The target was an acyl-CoA thioesterase from Actinomycetes.

Target sequence: MTSQVSQPTQRAEKLTFPVPIRWSDQDANGHVNNARILTLVEEGRIQAGYRWWGANPDESSPRVVRAMSVDYRNAVHYGPETTIDVWISRIGTTSYTVSQELFQQGRSCVSAEVVIVILDRDTRQPLALPESIRETLHANLFSDQTPQN

Starting minibinder sequence: SNQYVDELLALLKGISPEAYEVGKRIMENYDTLPMPAKMFLAYLDVAIERGGSERYIDFARELLAEMTKVSPEMKADMQALVDLIEEAFANR

Folding the sequences together gives this model.
Amino acid sequence: MTSQVSQPTQRAEKLTFPVPIRWSDQDANGHVNNARILTLVEEGRIQAGYRWWGANPDESSPRVVRAMSVDYRNAVHYGPETTIDVWISRIGTTSYTVSQELFQQGRSCVSAEVVIVILDRDTRQPLALPESIRETLHANLFSDQTPQN
Amino acid sequence: SNQYVDELLALLKGISPEAYEVGKRIMENYDTLPMPAKMFLAYLDVAIERGGSERYIDFARELLAEMTKVSPEMKADMQALVDLIEEAFANR
């Protein structure tokens, strides 16, 4: 069971951060290489985490990336203003999905979906999401979809 | 061999001798800095490159305020560095 409560209203704003692309992030082809882009995407999640959980999230329930997908749509360059949007796109019983989208000058260049699970520190088994975490996730859930099949 | 450090130090030398010396202390062991500290430096780098951009300075300060994995001395140096950069561009 995906365990999403039926029909909650989810119109939270996406978080948006400037992306600090440096001249030296470019490779010999004048593009920011894909490995550096993954680091920039991870940095966006770190900043979102500060907004969602504060500076020091509970260490007893570590958050672990279970799966990640990345779609590289357009090359990323030094120079243009660059931003990354970060939001919660799915809340499950023991996992949630963080979605991210990196833009240059309004053009979508990279999108990512990251499935995060919360594990018991000792047993390493998935935990049902604690209620306080679920409340924060719901406050930051952004979905264009109606409840569906 | 660390081009990011060399490039940022060159930018900091253009800010002031004090900014250069503070930057040297912060980046002495750059490779072992936690990721938020490297992010902080990247925001300052871009802030300088964009003429003292308030947006990038503000995000660097936000990162610093939330940063928990650096020594108090390092945090004080990071605070001094962002202050020096902001002051340099406010006077232009």

Every structure and effect on binding described here came from computation, not from experiment.

The first trial made the swap L63R in the binder's fourth helix, and the variant was expected to be a much weaker binder than the starting design. L63 had rested against the ring of target Y50. With arginine there, the binder could not be placed reliably on the target, so no new contacts could be read. A long, charged side chain was probably a poor substitute for leucine on this aromatic surface.

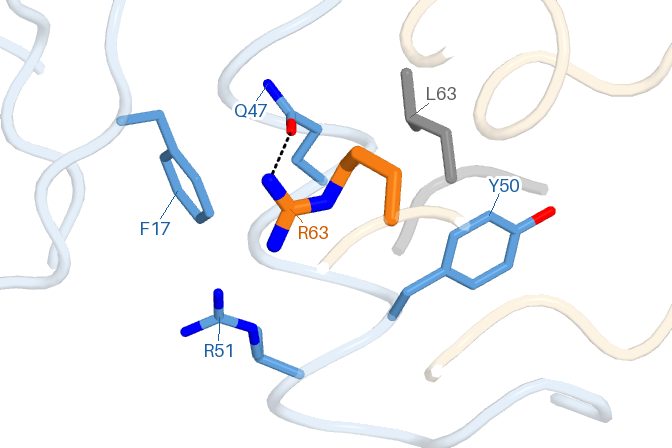
The L63R swap, with the old side chain in gray, the new one in orange and target F17, Q47, Y50 and R51 in blue. Each close-up shows one of several predicted models, with close polar atoms joined by dashes; the text counts only contacts that most of the models share.

Trial 2 applied Y43H+F59K to the starting design, and a far weaker binder was again expected. Binder Y43, in the third helix, had lain against target P18, P20 and Q47 while hydrogen bonding to Q47 and the backbone of P18. Binder F59, in the fourth helix, had covered target F17 and P18. The variant had no dependable binding position. Trading large rings for more polar side chains may have undermined this patch, although the effects of the two swaps could not be separated.

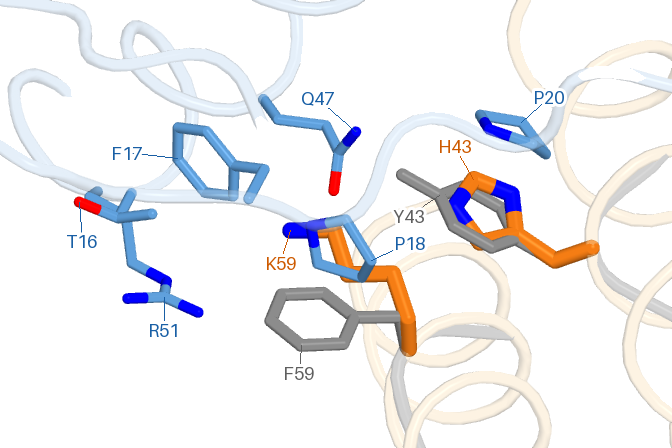
Y43H+F59K laid onto the earlier design's pose, with target F17, P18, P20 and Q47.

With R50Q, trial 3 was also expected to yield a much weaker binder. From the third helix, binder R50 had formed a hydrogen bond to the backbone of target G79 and a salt bridge with target E81. Glutamine is shorter and neutral, and perhaps could not hold this loop as arginine had, but the modelled complex was too uncertain to confirm that.

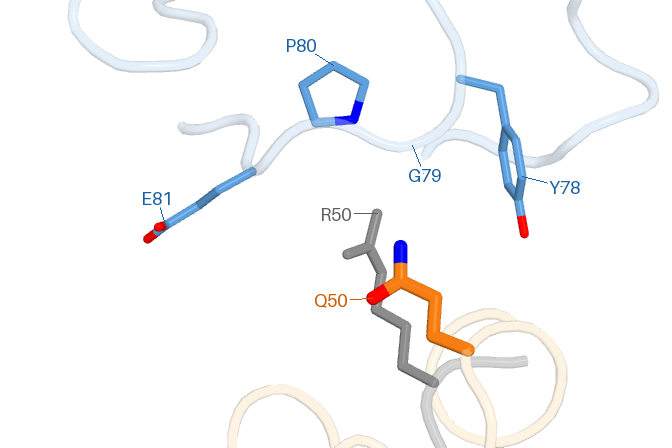
R50Q beside target Y78, G79, P80 and E81.

Trial 4 introduced Q3E in the first helix, giving what was expected to be a stronger binder. Binder Q3 had made no lasting contact with the target, whereas E3 settled against target S24. Glutamate is about the size of glutamine but carries a negative charge. No salt bridge appeared, so the added contact was a plausible cause of the gain, while the role of the charge remained unclear. This variant became the best design so far.

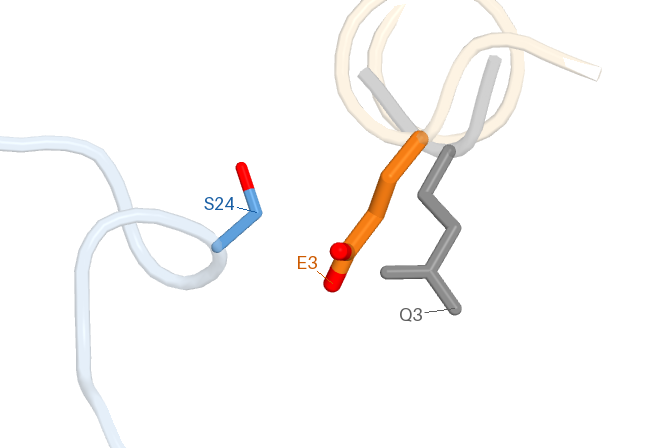
Q3E next to target S24.

In trial 5, L63R was made on the design carrying Q3E, and the result was expected to be a far weaker binder. Here binder L63 had touched target Q47 as well as Y50. Arginine again left the binder without a convincing placement, suggesting that the gain in the first helix could not offset the loss of this leucine.

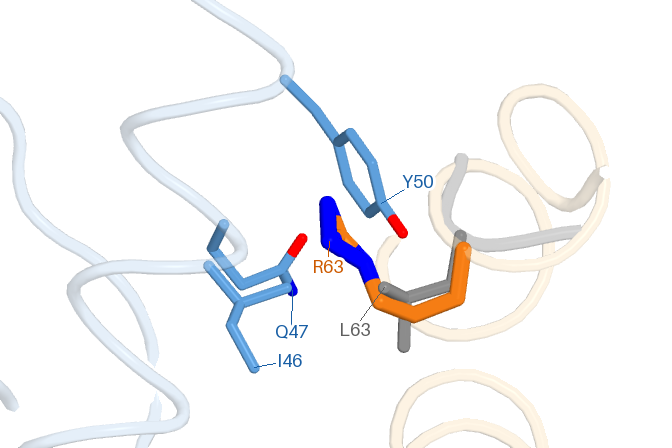
L63R superimposed on the earlier design's pose, with target I46, Q47 and Y50.

The F59S variant of trial 6 was expected to be a stronger binder than the best design so far. Binder F59 had leaned on target F17 and P18, while the small serine only grazed P18. Nearby, binder Y56 gained a hydrogen bond to target E81 and lost its contact with target P20. Removing a bulky ring may have let the fourth helix sit more comfortably, though the contacts did not fully explain the gain. F59S was carried forward with Q3E.

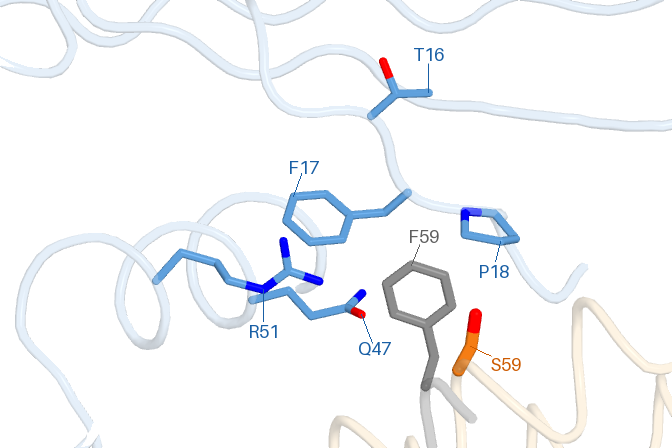
F59S with target F17, P18, Q47 and R51.

Trial 7 combined Y43H+V46R, both in the third helix, and a much weaker binder was expected. Binder Y43 had supplied packing and hydrogen bonds at target P18 and Q47, and both it and binder V46 had touched target P20. No trustworthy arrangement emerged for the variant. A proline ring offers a nonpolar surface that probably suited the original residues better, but either swap could have caused the loss.

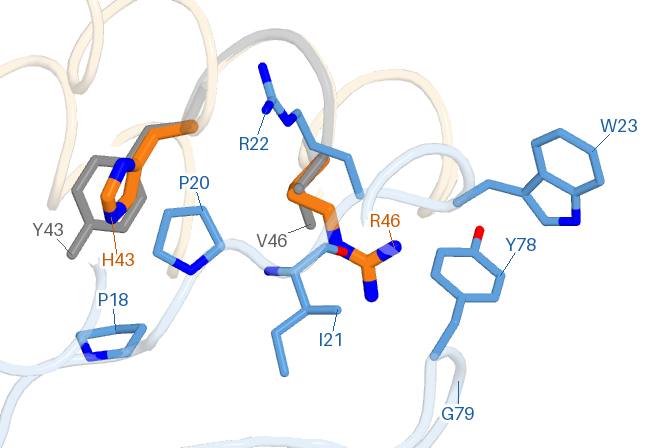
Y43H+V46R laid onto the earlier design's pose, near target P18, P20, R22 and Y78.

Trial 8 returned to L63R, now alongside Q3E and F59S, and the variant was expected to be a far weaker binder. Leucine had still been in contact with target Y50, and arginine once more left the complex ill defined. The same result in three backgrounds pointed to a need at position 63 itself.

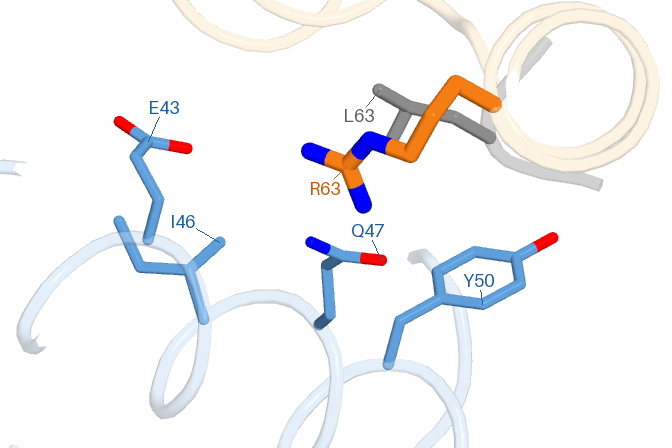
L63R with target E43, I46, Q47 and Y50.

L63T, in trial 9, was likewise expected to make a much weaker binder, and its position on the target was uncertain. Threonine is uncharged, so charge alone could not account for the losses at this site. It is also shorter and more polar than leucine and less favorable in a helix. The likeliest common thread was the loss of a well-fitted nonpolar contact with target Y50.

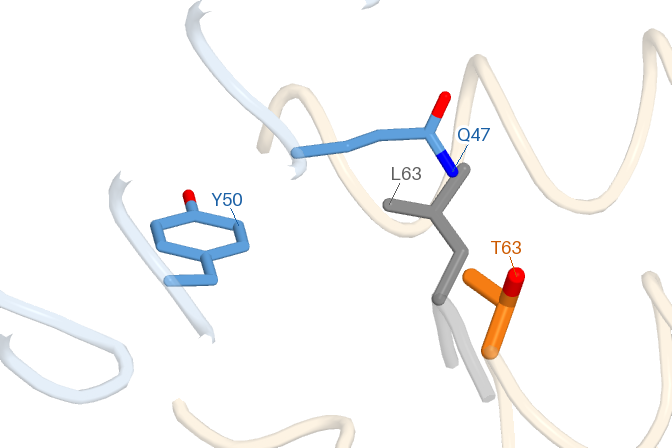
L63T beside target Q47 and Y50.

Trial 10 tested V46Y, for which the expectation was a far weaker binder. The compact binder V46 had sat against target P20, and the tyrosine variant could not be positioned with any certainty. Aromatic rings often pair well with proline, but they need room. Both tyrosine and the arginine tried earlier are much larger than valine, which suggested that space here was limited.

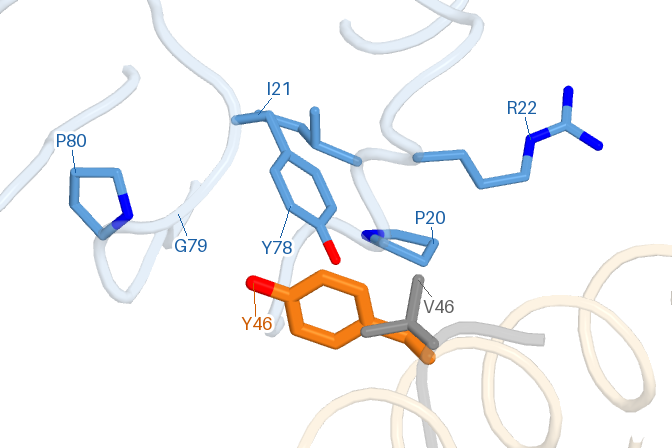
V46Y among target P20, I21, R22, Y78 and G79.

The swap in trial 11 was A42V, and it too was expected to give a much weaker binder. Binder A42, in the third helix, had nestled against target P20 and R22, whereas valine yielded no reliable complex. Its branched side chain may have held the helix away from the target. An alanine at an interface can mark a point of close approach with no cavity to fill.

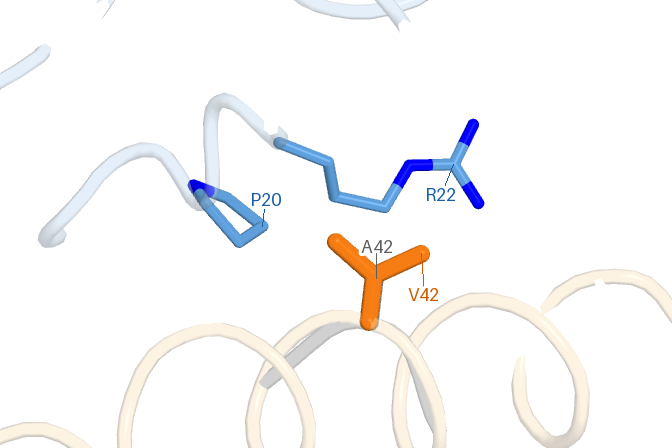
A42V superimposed on the earlier design's pose, with target P20 and R22.

Trial 12 made R55H in the fourth helix, and a far weaker binder was expected. Binder R55 had lain along target P18 and formed a salt bridge with target E81. The histidine variant's placement was too doubtful to interpret. Its short, polar ring may have reproduced neither interaction, and this trial could not show which mattered more.

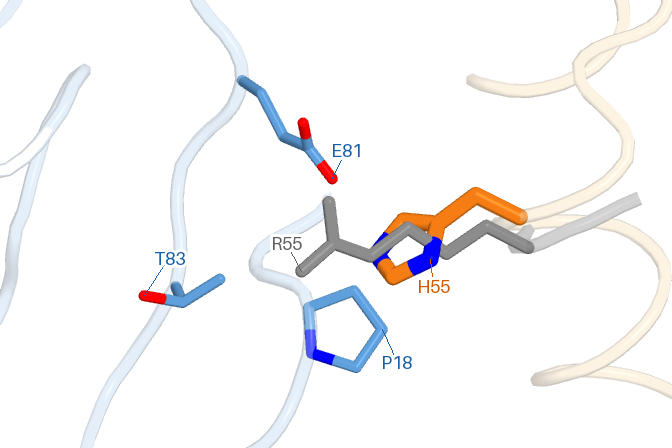
R55H near target P18, E81 and T83.

Y43F, the swap in trial 13, was expected to produce a much weaker binder. Binder F43 kept the ring's contacts with target P18, P20 and Q47, but the hydrogen bonds to Q47 and the P18 backbone were gone. Because phenylalanine differs from tyrosine only in lacking the hydroxyl, this was good evidence that those bonds mattered and that ring packing alone was insufficient.

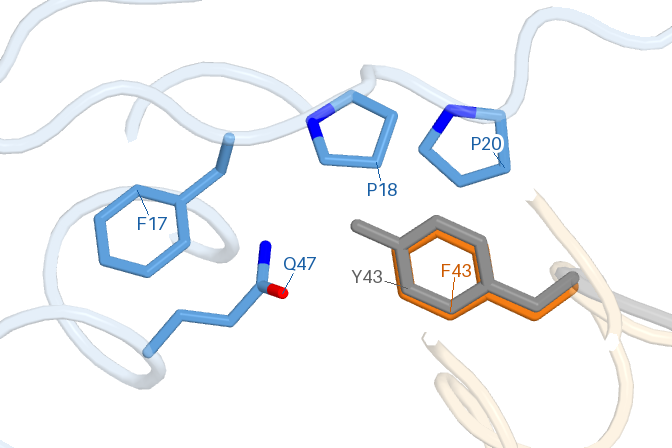
Y43F with target F17, P18, P20 and Q47.

Trial 14 paired R55L+E62R in the fourth helix, and the variant was expected to be a much stronger binder. Binder L55 stayed against target P18 but gave up the salt bridge to E81. That bridge was therefore dispensable in this setting, and histidine's earlier trouble may have been a poor fit against the proline. Binder E62 had formed a salt bridge with target R51, whereas R62 put a positive charge near it, which is normally unfavorable.

However, binder E66 now paired with target R51 instead. Farther away, binder E7 and E49 gained hydrogen bonds to the backbones of target S24 and W23, respectively. The benefit may have come from this wider adjustment, and neither swap could be credited alone. Both joined Q3E and F59S in the best design so far.

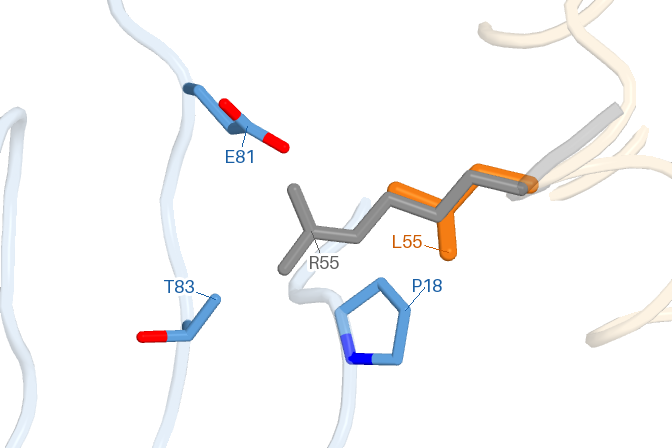
R55L with target P18, E81 and T83.

In trial 15, E49W+E66L was expected to give a far weaker binder. Binder E49 had hydrogen bonded to target Y78 and the W23 backbone, while W49 merely brushed Y78. Binder L66 retained the contact with target Y50 but could not keep the salt bridge to R51. In the first helix, binder Y4 lost its contact with target S24 and its hydrogen bond to D25, and binder E7 lost its bond to the S24 backbone. Together, the hydrophobic replacements apparently offered too little in exchange for these polar interactions.

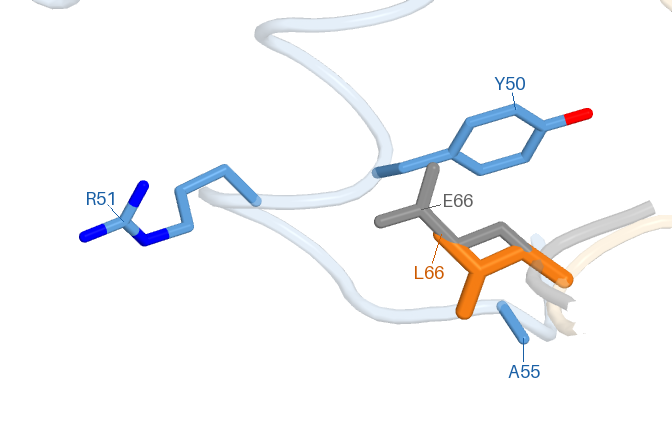
E66L beside target Y50, R51 and A55.

A much weaker binder was also expected from R50M in trial 16. In the best design so far, binder R50 no longer paired with target E81 but still hydrogen bonded to the G79 backbone. Methionine, whose side chain cannot donate such a bond, scarcely reached G79. Binder R62 gained contact with target R51, while the same first-helix contacts were lost as in trial 15. Taken with R50Q, this suggested that the site needed both arginine's reach and its hydrogen-bonding tip.

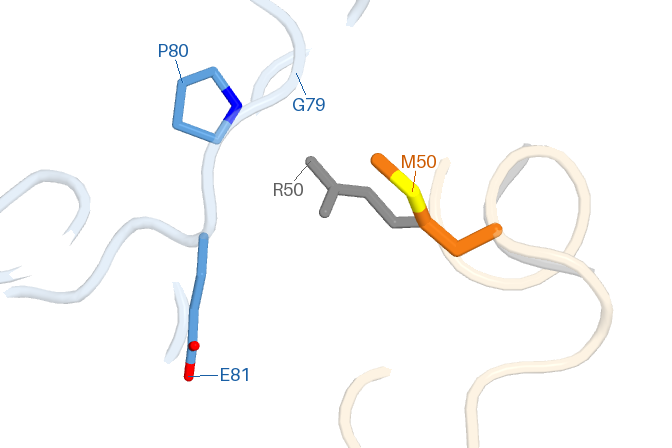
R50M near target G79, P80 and E81.

Trial 17 introduced D45L+L63W, and the result was expected to be a far weaker binder. Binder L45 touched target R22 as aspartate had, though without the complementary charge. Binder W63 kept the contact with target Y50 and added packing and a hydrogen bond at Q47. Binder E7 also gained a salt bridge to target R22, and binder P36 and L55 met target Y50 and E81, respectively. Yet the same Y4 and E7 contacts with target S24 and D25 disappeared again. Their loss may have outweighed the gains, but the contacts gave no clear explanation and singled out neither swap.

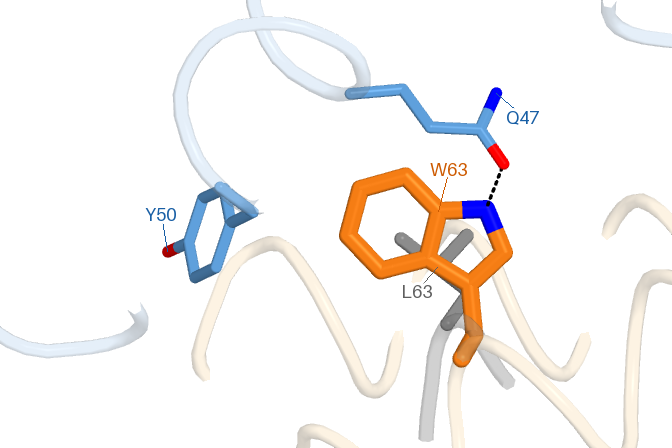
L63W with target Q47 and Y50.

Trial 18 made E7G, which was expected to give a weaker binder. Binder E7 had hydrogen bonded to the side chain of target S24 and to the backbones of W23 and S24, while glycine made no persistent contact. Losing those bonds was the probable cause, and glycine's flexibility may also have loosened the first helix.

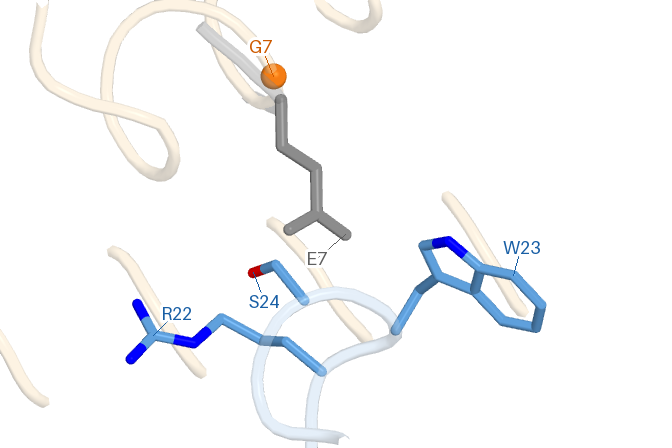
E7G beside target R22, W23 and S24.

The best design overall was that of trial 14, carrying Q3E+R55L+F59S+E62R. It was expected to be a much stronger binder than the starting design, and its interface was predicted with confidence.

Final sequence: SNEYVDELLALLKGISPEAYEVGKRIMENYDTLPMPAKMFLAYLDVAIERGGSELYIDSARRLLAEMTKVSPEMKADMQALVDLIEEAFANR

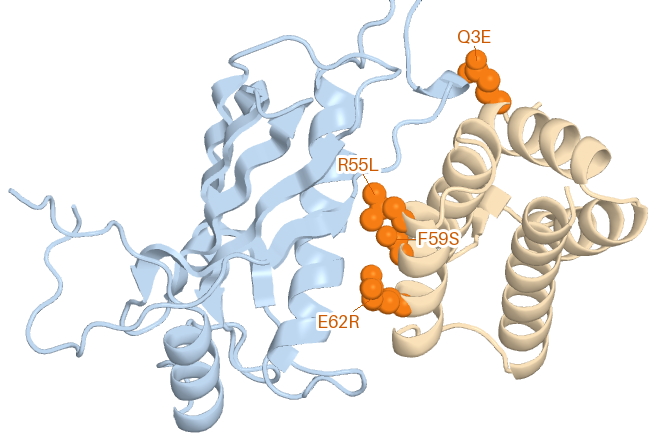
The whole final complex, with the target in pale blue, the binder in pale orange and the side chains that differ from the start as orange spheres.

The predictions favored a binder whose third helix fitted closely over target P18, P20 and R22. This called for a small alanine at binder position 42, a compact valine at 46 and a tyrosine at 43, whose hydroxyl could bond to target Q47 and the P18 backbone. In the fourth helix, they favored leucine at 63 against target Y50 and serine over phenylalanine at 59. Binder L55 and R62 were supported only as a pair.

Around this center, the preferred side chains were mostly charged: binder E3 and E7 at target S24, binder E49 at target W23 and Y78, binder R50 at the target G79 backbone, and binder E66 at target R51, although E49 and E66 were tested only together. The changes to avoid, according to the predictions, were added bulk at binder positions 42 and 46, arginine or threonine at 63, histidine at 55, and removal of the hydrogen-bonding groups at 7, 43 and 50.